# A minibinder against a Burkholderiaceae NTF2 fold immunity protein

Target, an NTF2 fold immunity protein domain-containing protein: MSPIDRVKTFLRQMSEWETSFHAEKRSDAYKQDPNYRDQADRNAKSRLRTIFSENLSMKALNDLGAARLDTLGTGQPPEYDQAVLADTEAQSGSATNIEAVRQKGLKQRYRYTTIVEHDLPKIDDVSVWRGSSGKWERRHAI

Starting minibinder, 85 residues: GKLLKKVLKKIFKDDDVLVFVYKHAKKEENYPDIYELFKNKMKAKGIDHDEVEDDAGGDEEKVKEILEYFDKNFKPPVKKRLLKQ

In silico complex, binder last:
């Protein structure tokens, strides 16, 4: 598995999760039944934790993943509908940086940093491009 | 929407918001930064982000509404004066 394959897998799984849970939150059952809502939130959180455990390094799971697991935020249009820019792949020491761009809505640029953990590429960090400053800014949540 | 316009009135009272939008609104690559600033200001003022986000339309449409409000309500001489401070 390449670092690009890892990032593509993560983005696909997150986009599927985001789209599914966003639609769930709009259902009549979710809106009208507190017990249904509580169970739907627990299921969404469990699915998200599984995605993070597969794709994130242990450090990133504990730093970046924790905040997302608490909020279960979803956007419209989907944030994780991103195209990986394979020609941006670059080594930085023992890590690999890969850029992606959001396909719909505001065209945010992301930079994913992968490391090797237990012989597999894992996402260790994420940054966003800030056009106003001309700099990459580290995110504190994925 | 009507709720977003009330929120914009409150947020554009901050001069740093006016300066940021004036400096960066001409380049579409800065639109995510403008929207992020507005979300942060809503949070800082205790404004329920979810109520504002429940309107139809996405983040692109919300930024366009922000920029339309800015252009309609602030004249170029005021904008230039703020940048000199």
């Amino acid at each position: 598995m390449s670092p690009i394959d890892r990032v593509k897998t993560f983005l696909r799984q997150m986009s599927e999760w985001e789209t599914s849970f966003h639609a769930e939150k709009r259902s009549d059952a979710y809106k009208q039944d507190p017990n249904y809502r509580d169970q739907a939130d627990r299921n969404a959180k469990s699915r998200l934790r599984t995605i993070f455990s597969e794709n994130l390094s242990m450090k990133a799971l504990n730093d970046l993943g924790a905040a997302r697991l608490d909020t279960l935020g979803t956007g419209q249009p989907p944030e994780y509908d991103q195209a990986v820019l394979a020609d941006t792949e670059a080594q930085s020491g023992s890590a690999t940086n890969i850029e992606a761009v959001r396909q719909k809505g505001l065209k945010q640029r992301y930079r994913y940093t992968t490391i090797v953990e237990h012989d597999l590429p894992k996402i260790d960090d994420v940054s966003v491009w800030r056009g106003s400053s001309g700099k990459w800014e580290r995110r504190h949540a994925i | 929407g009507k709720l977003l316009k009330k929120v914009l009135k409150k947020i554009f009272k901050d001069d740093d918001v006016l300066v940021f939008v004036y400096k960066h609104a001409k380049k579409e690559e800065n639109y995510p930064d403008i929207y992020e600033l507005f979300k942060n200001k809503m949070k800082a003022k205790g404004i329920d982000h979810d109520e504002v986000e429940d309107d139809a339309g996405g983040d692109e449409e919300k930024v366009k509404e922000i920029l339309e409000y800015f252009d309609k309500n602030f004249k170029p001489p005021v904008k230039k004066r703020l940048l000199k401070q």

The starting binder rested mainly on two patches of the target. At one, a strand ended in R130 and ran into the loop residues G131 and S132, which together met the binder's helix 2 (F20, H24) and helix 3 (N30, D33, E36). At the other, the target's strand residue R102 and a loop carrying G105, L106 and Q108 met the binder's helix 5 (D59, E60, V63) and more of helix 3 (Y31, P32, Y35).

Every structure here was computed, and every statement about binding came from a prediction rather than a measurement. Each design made one substitution in the current lead, meaning the best design up to that point, and was compared with it.

## The target's loops at Q76 and S132

The complex between the target and the G58->S variant was predicted to hold less tightly than that of the current lead, the starting binder. G58 sat in a binder loop and only grazed the target's Q76 and P77, as did the serine. The contacts did not explain the loss, though the loop may have needed a backbone shape that glycine adopts more easily.

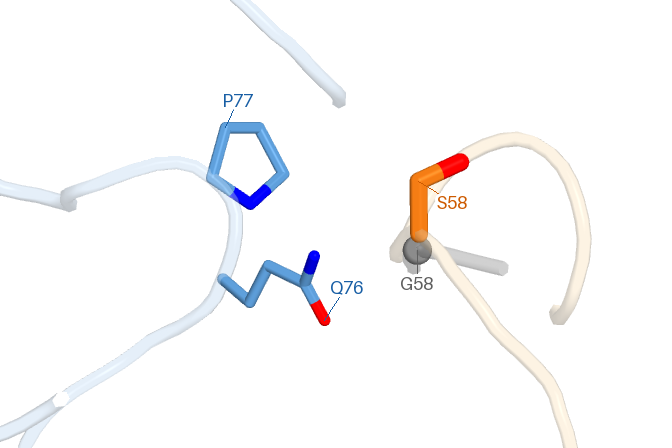
G58->S beside target Q76 and P77, with the old side chain in gray, the new one in orange and the target's residues in blue. Dashes in these pictures mark polar contacts in a single prediction; the text counts only contacts that most of the models share.

H24->T was a probable impairment, and a large one, in the prediction. The histidine in helix 2 had rested against the target's S132, whereas the threonine variant could not be placed on the target with confidence. Threonine is shorter and branches close to the backbone, so it may have both fallen short of S132 and unsettled the helix.

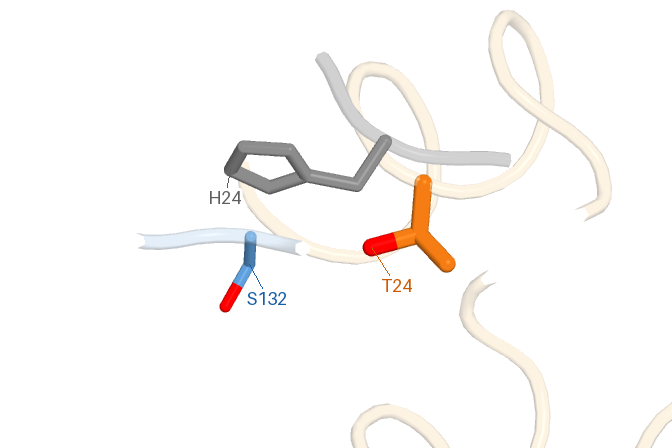
H24->T with target S132, the variant laid onto the earlier design's pose.

The binder bearing A25->G was expected to stick to the target far worse than the current lead. A25 lay in a loop just after helix 2 and had no lasting contact with the target, yet the variant had no reliable bound arrangement. No direct contact accounted for this; glycine's flexibility may have loosened the link between helices 2 and 3.

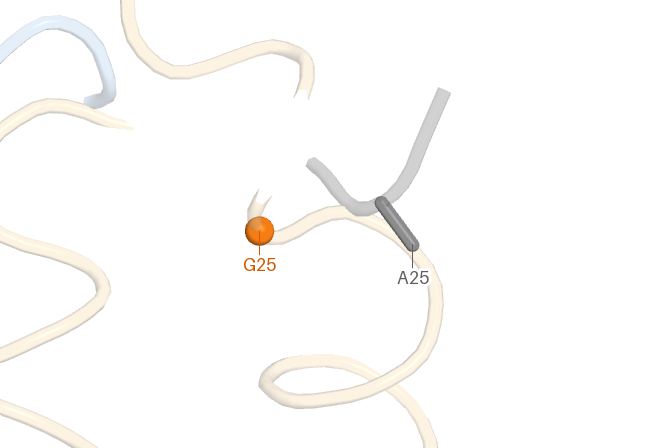
A25->G, with no target residue close enough to be drawn.

Carrying N30->E, the binder was predicted to bind far worse than the current lead. N30 in helix 3 had formed a hydrogen bond to the backbone of the target's S132, and with glutamate the binder's placement became uncertain. Glutamate is longer, charged and lacks the amide's hydrogen bond donor, any of which could have spoiled the fit. The starting binder remained the lead.

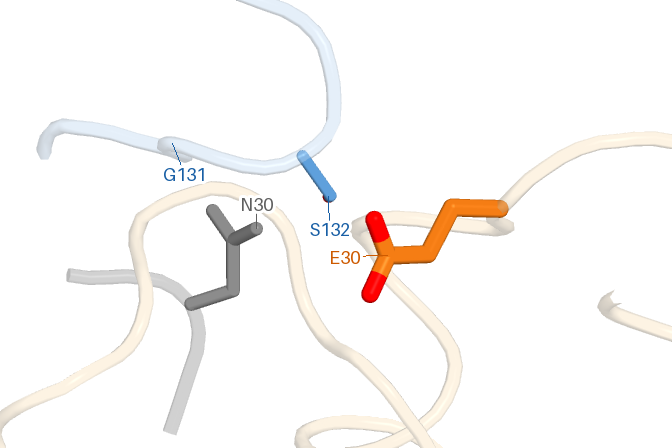
N30->E with target G131 and S132, the variant laid onto the earlier design's pose.

## Binder helices 5 and 3

The modelled complex with the E60->K variant held about as tightly as that of the current lead. E60 in helix 5 lay against the target's G105, and lysine reached both G105 and L106. Since reversing the charge mattered so little, the position probably had no important electrostatic role. The substitution was not kept.

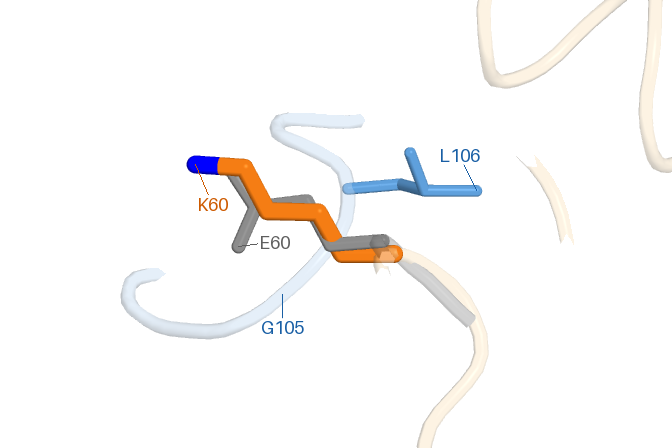
E60->K beside target G105 and L106.

K62->M was computed to be a probable improvement, and this design became the current lead. Neither lysine nor methionine at this helix 5 position touched the target consistently, although elsewhere the binder's N30 gained contact with the target's G131. The benefit was presumably indirect. Methionine may have steadied the binder's own fold, but the contacts did not establish a cause.

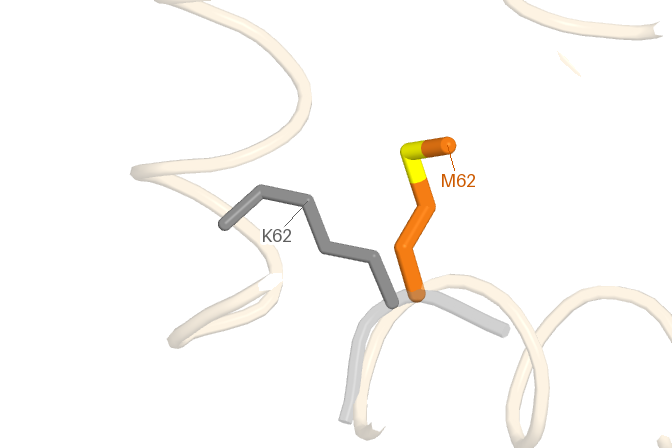
K62->M, with no target residue near enough to be shown.

The binder bearing D33->R was predicted to stick far worse than the current lead. D33 in helix 3 had nestled against the target's R130 and S132, forming a salt bridge with R130 and hydrogen bonds to the G131 and S132 backbone and to S132 itself. Arginine still touched R130, but it brought like charges together and made none of those bonds.

The binder's F20 and H24 also left S132, and its N30 left G131. New bonds from binder D50 to target K25 and T74, and from binder E53 to target Q76, did not compensate. A short carboxylate seemed well suited to this patch, where it could pair with a positive charge and accept hydrogen bonds at once.

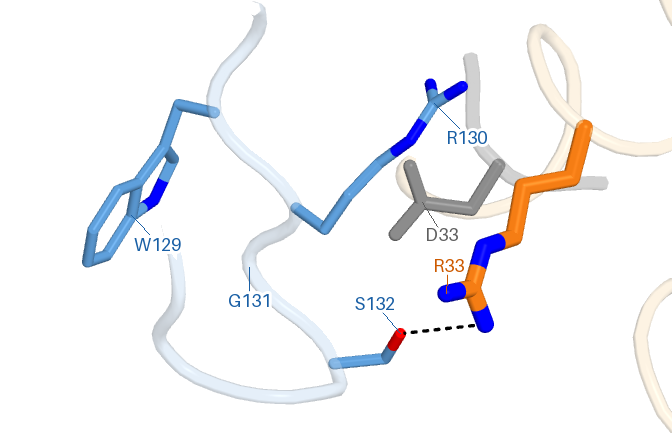
D33->R among target W129, R130, G131 and S132.

## Binder helices 4 and 2

Carrying E53->L, the binder was expected to bind better than the current lead, and the substitution was carried forward alongside K62->M. E53 in helix 4 had made no stable contact with the target, whereas leucine settled against Q76 in a target loop. Leucine may have covered the aliphatic part of that glutamine without the cost of stripping water from a charge.

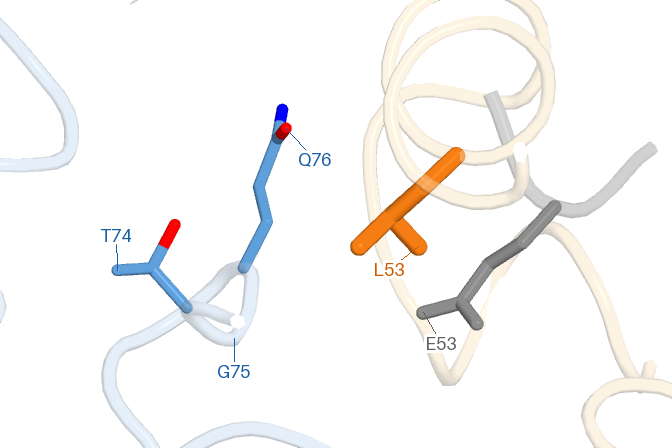
E53->L beside target T74, G75 and Q76.

The complex with the L53->I variant was predicted to be far weaker than that of the current lead. Leucine had leaned on the target's Q76, but isoleucine left no trustworthy model of the complex. The two are alike in size and hydrophobicity, which pointed to shape: isoleucine branches at the beta carbon and may have fitted the helix or the target surface poorly.

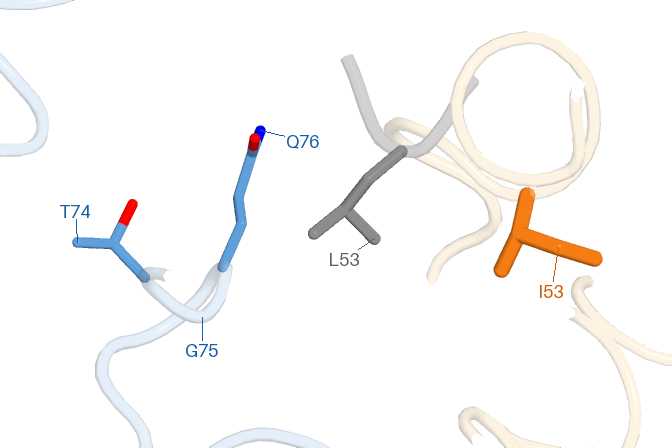
L53->I with target T74, G75 and Q76, the variant laid onto the earlier design's pose.

F20->I came out of the prediction as a probable impairment. The phenylalanine in helix 2 had lain against the target's S132, while isoleucine kept no regular contact with the target. The binder's D33 also lost its hydrogen bond to the backbone of target G131, suggesting that the ring helped to hold the nearby polar contacts in register.

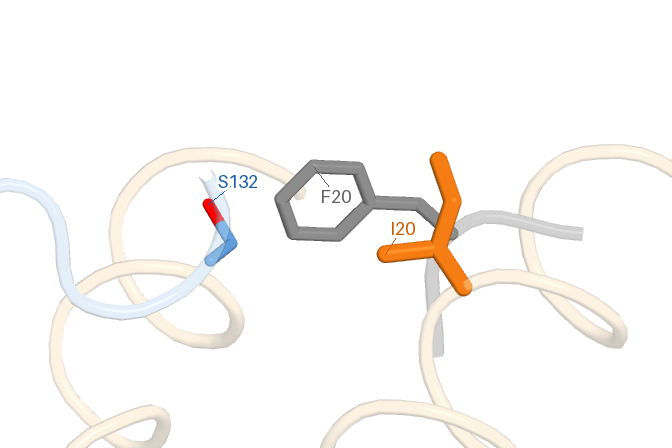
F20->I near target S132.

## Around target L106 and Q76

The binder bearing E60->D was expected to stick about as well as the current lead, which stayed in place. In that lead, E60 touched both G105 and L106 of the target, and aspartate did the same. The contact apparently did not need glutamate's full length.

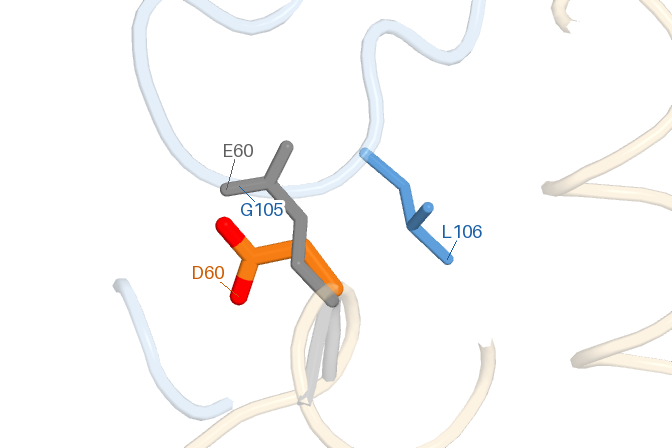
E60->D beside target G105 and L106.

Carrying L53->M, the binder was modelled as binding much like the current lead, and leucine was retained. Methionine preserved the contact with the target's Q76. Like leucine, it is nonpolar, comfortable in a helix and unbranched at the beta carbon, which supported the idea that isoleucine's difficulty had been its shape.

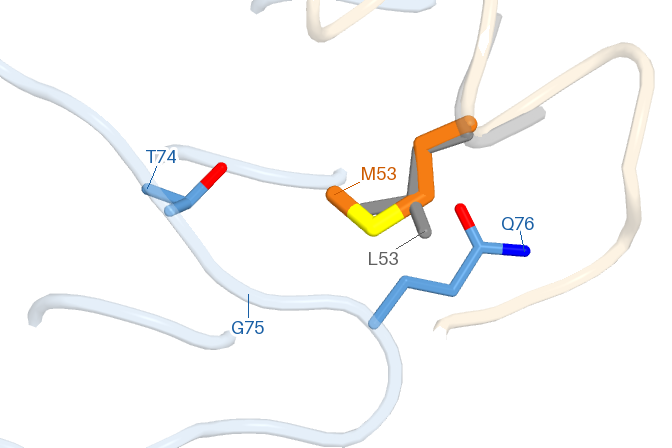
L53->M beside target T74, G75 and Q76.

The predicted complex with the E60->W variant was about as tight as that of the current lead. Tryptophan met the same target residues as glutamate, G105 and L106, and the binder's Y31 picked up a contact with L106. The extra bulk brought no clear gain and was not kept. As with lysine and aspartate, the side chain may have extended largely into solvent.

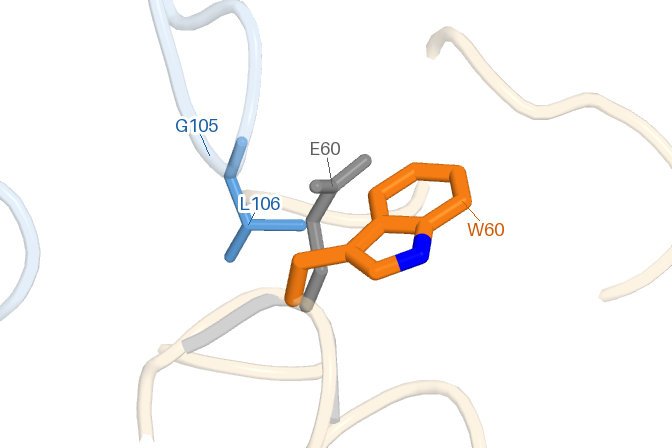
E60->W beside target G105 and L106.

## Target R130, R102 and S132

E36->Q was a probable wash in predicted binding, and the lead was unchanged. Both glutamate and glutamine at this helix 3 position lay against the target's R130. Unlike D33, the binder's E36 had formed no salt bridge with that arginine, which may be why a neutral side chain of similar shape served equally well.

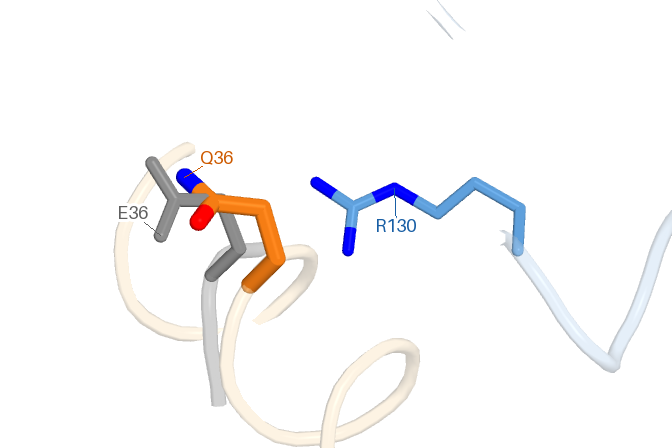
E36->Q next to target R130.

The binder bearing D59->V was computed to stick less well than the current lead. D59 in helix 5 had formed a salt bridge with the target's R102 and a hydrogen bond to the backbone of L106. Valine lost both, while keeping the packing against L106 and a main-chain hydrogen bond with target Q76. The binder's E60 also slipped off L106. Nonpolar contact seemed unable to replace the carboxylate's bonds.

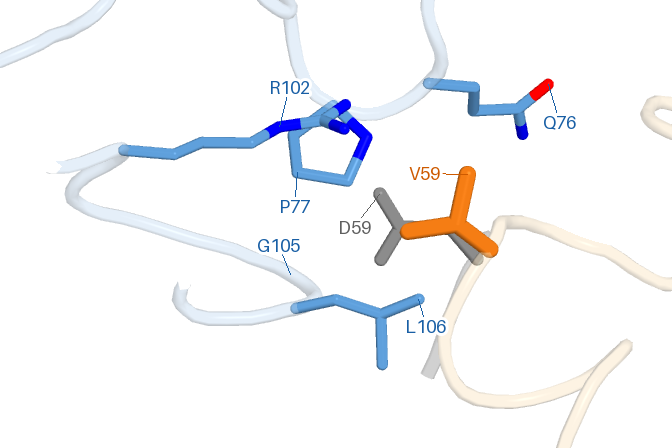
D59->V among target Q76, P77, R102, G105 and L106.

Carrying F20->M, the binder was predicted to bind far worse than the current lead. Methionine did not maintain the ring's contact with the target's S132. The binder's H24 lost S132 as well, and its E29 lost a hydrogen bond to target W129 and contact with G131, although binder E28 now reached S132. Together with the isoleucine result, this suggested that position 20 needed the ring's size or flat shape as well as hydrophobicity.

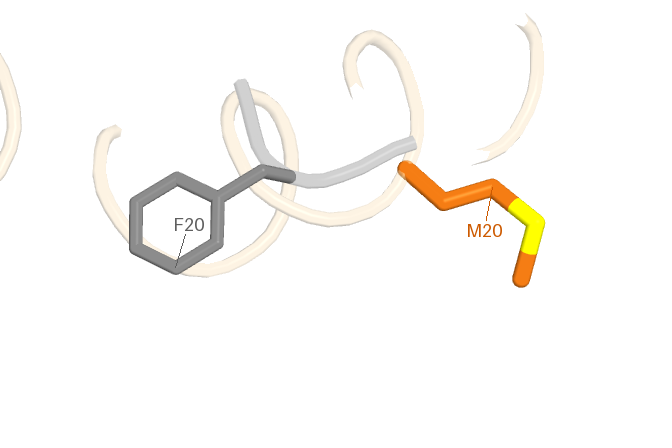
F20->M, the old binder laid onto the new pose, with no target residue close enough to be drawn.

## The whole interface

The best design combined E53->L/K62->M and was predicted to bind far better than the starting binder, with a confidently modelled interface.

Final sequence: GKLLKKVLKKIFKDDDVLVFVYKHAKKEENYPDIYELFKNKMKAKGIDHDEVLDDAGGDEEMVKEILEYFDKNFKPPVKKRLLKQ

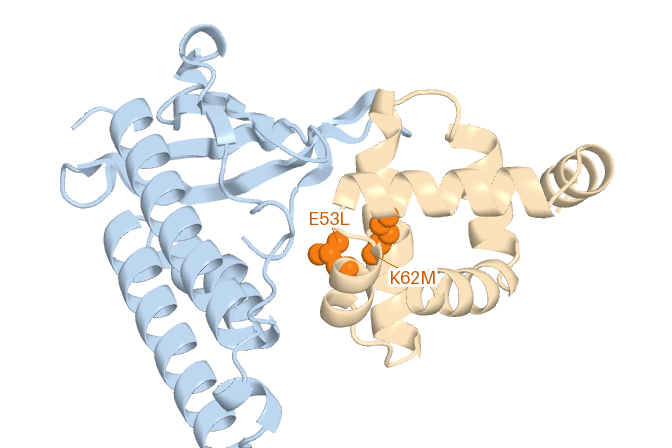
The final complex, with the target in pale blue, the binder in pale orange and the side chains changed by E53->L/K62->M as orange spheres.

The predictions favored a binder with an aspartate at each main patch: D33 for the target's R130, G131 and S132, and D59 for its R102 and the L106 backbone. Around target S132, they favored keeping the binder's F20 and H24 rings and the short amide of N30. The final model also placed binder Y35 and V63 against target L106, and bonded binder E29 to target W129 and binder D54 to target R26, though none of these binder positions was varied.

Against target Q76, the preferred side chain at binder position 53 was nonpolar and unbranched at the beta carbon, either leucine or methionine. Methionine was also preferred to lysine at 62, despite having no steady contact. Position 60 tolerated changes in charge and size, and 36 tolerated an amide. The changes to avoid, by these predictions, were a positive charge at 33, valine in place of the carboxylate at 59, replacing the rings at 20 or 24, glutamate at 30, isoleucine at 53, and the loop substitutions A25->G and G58->S.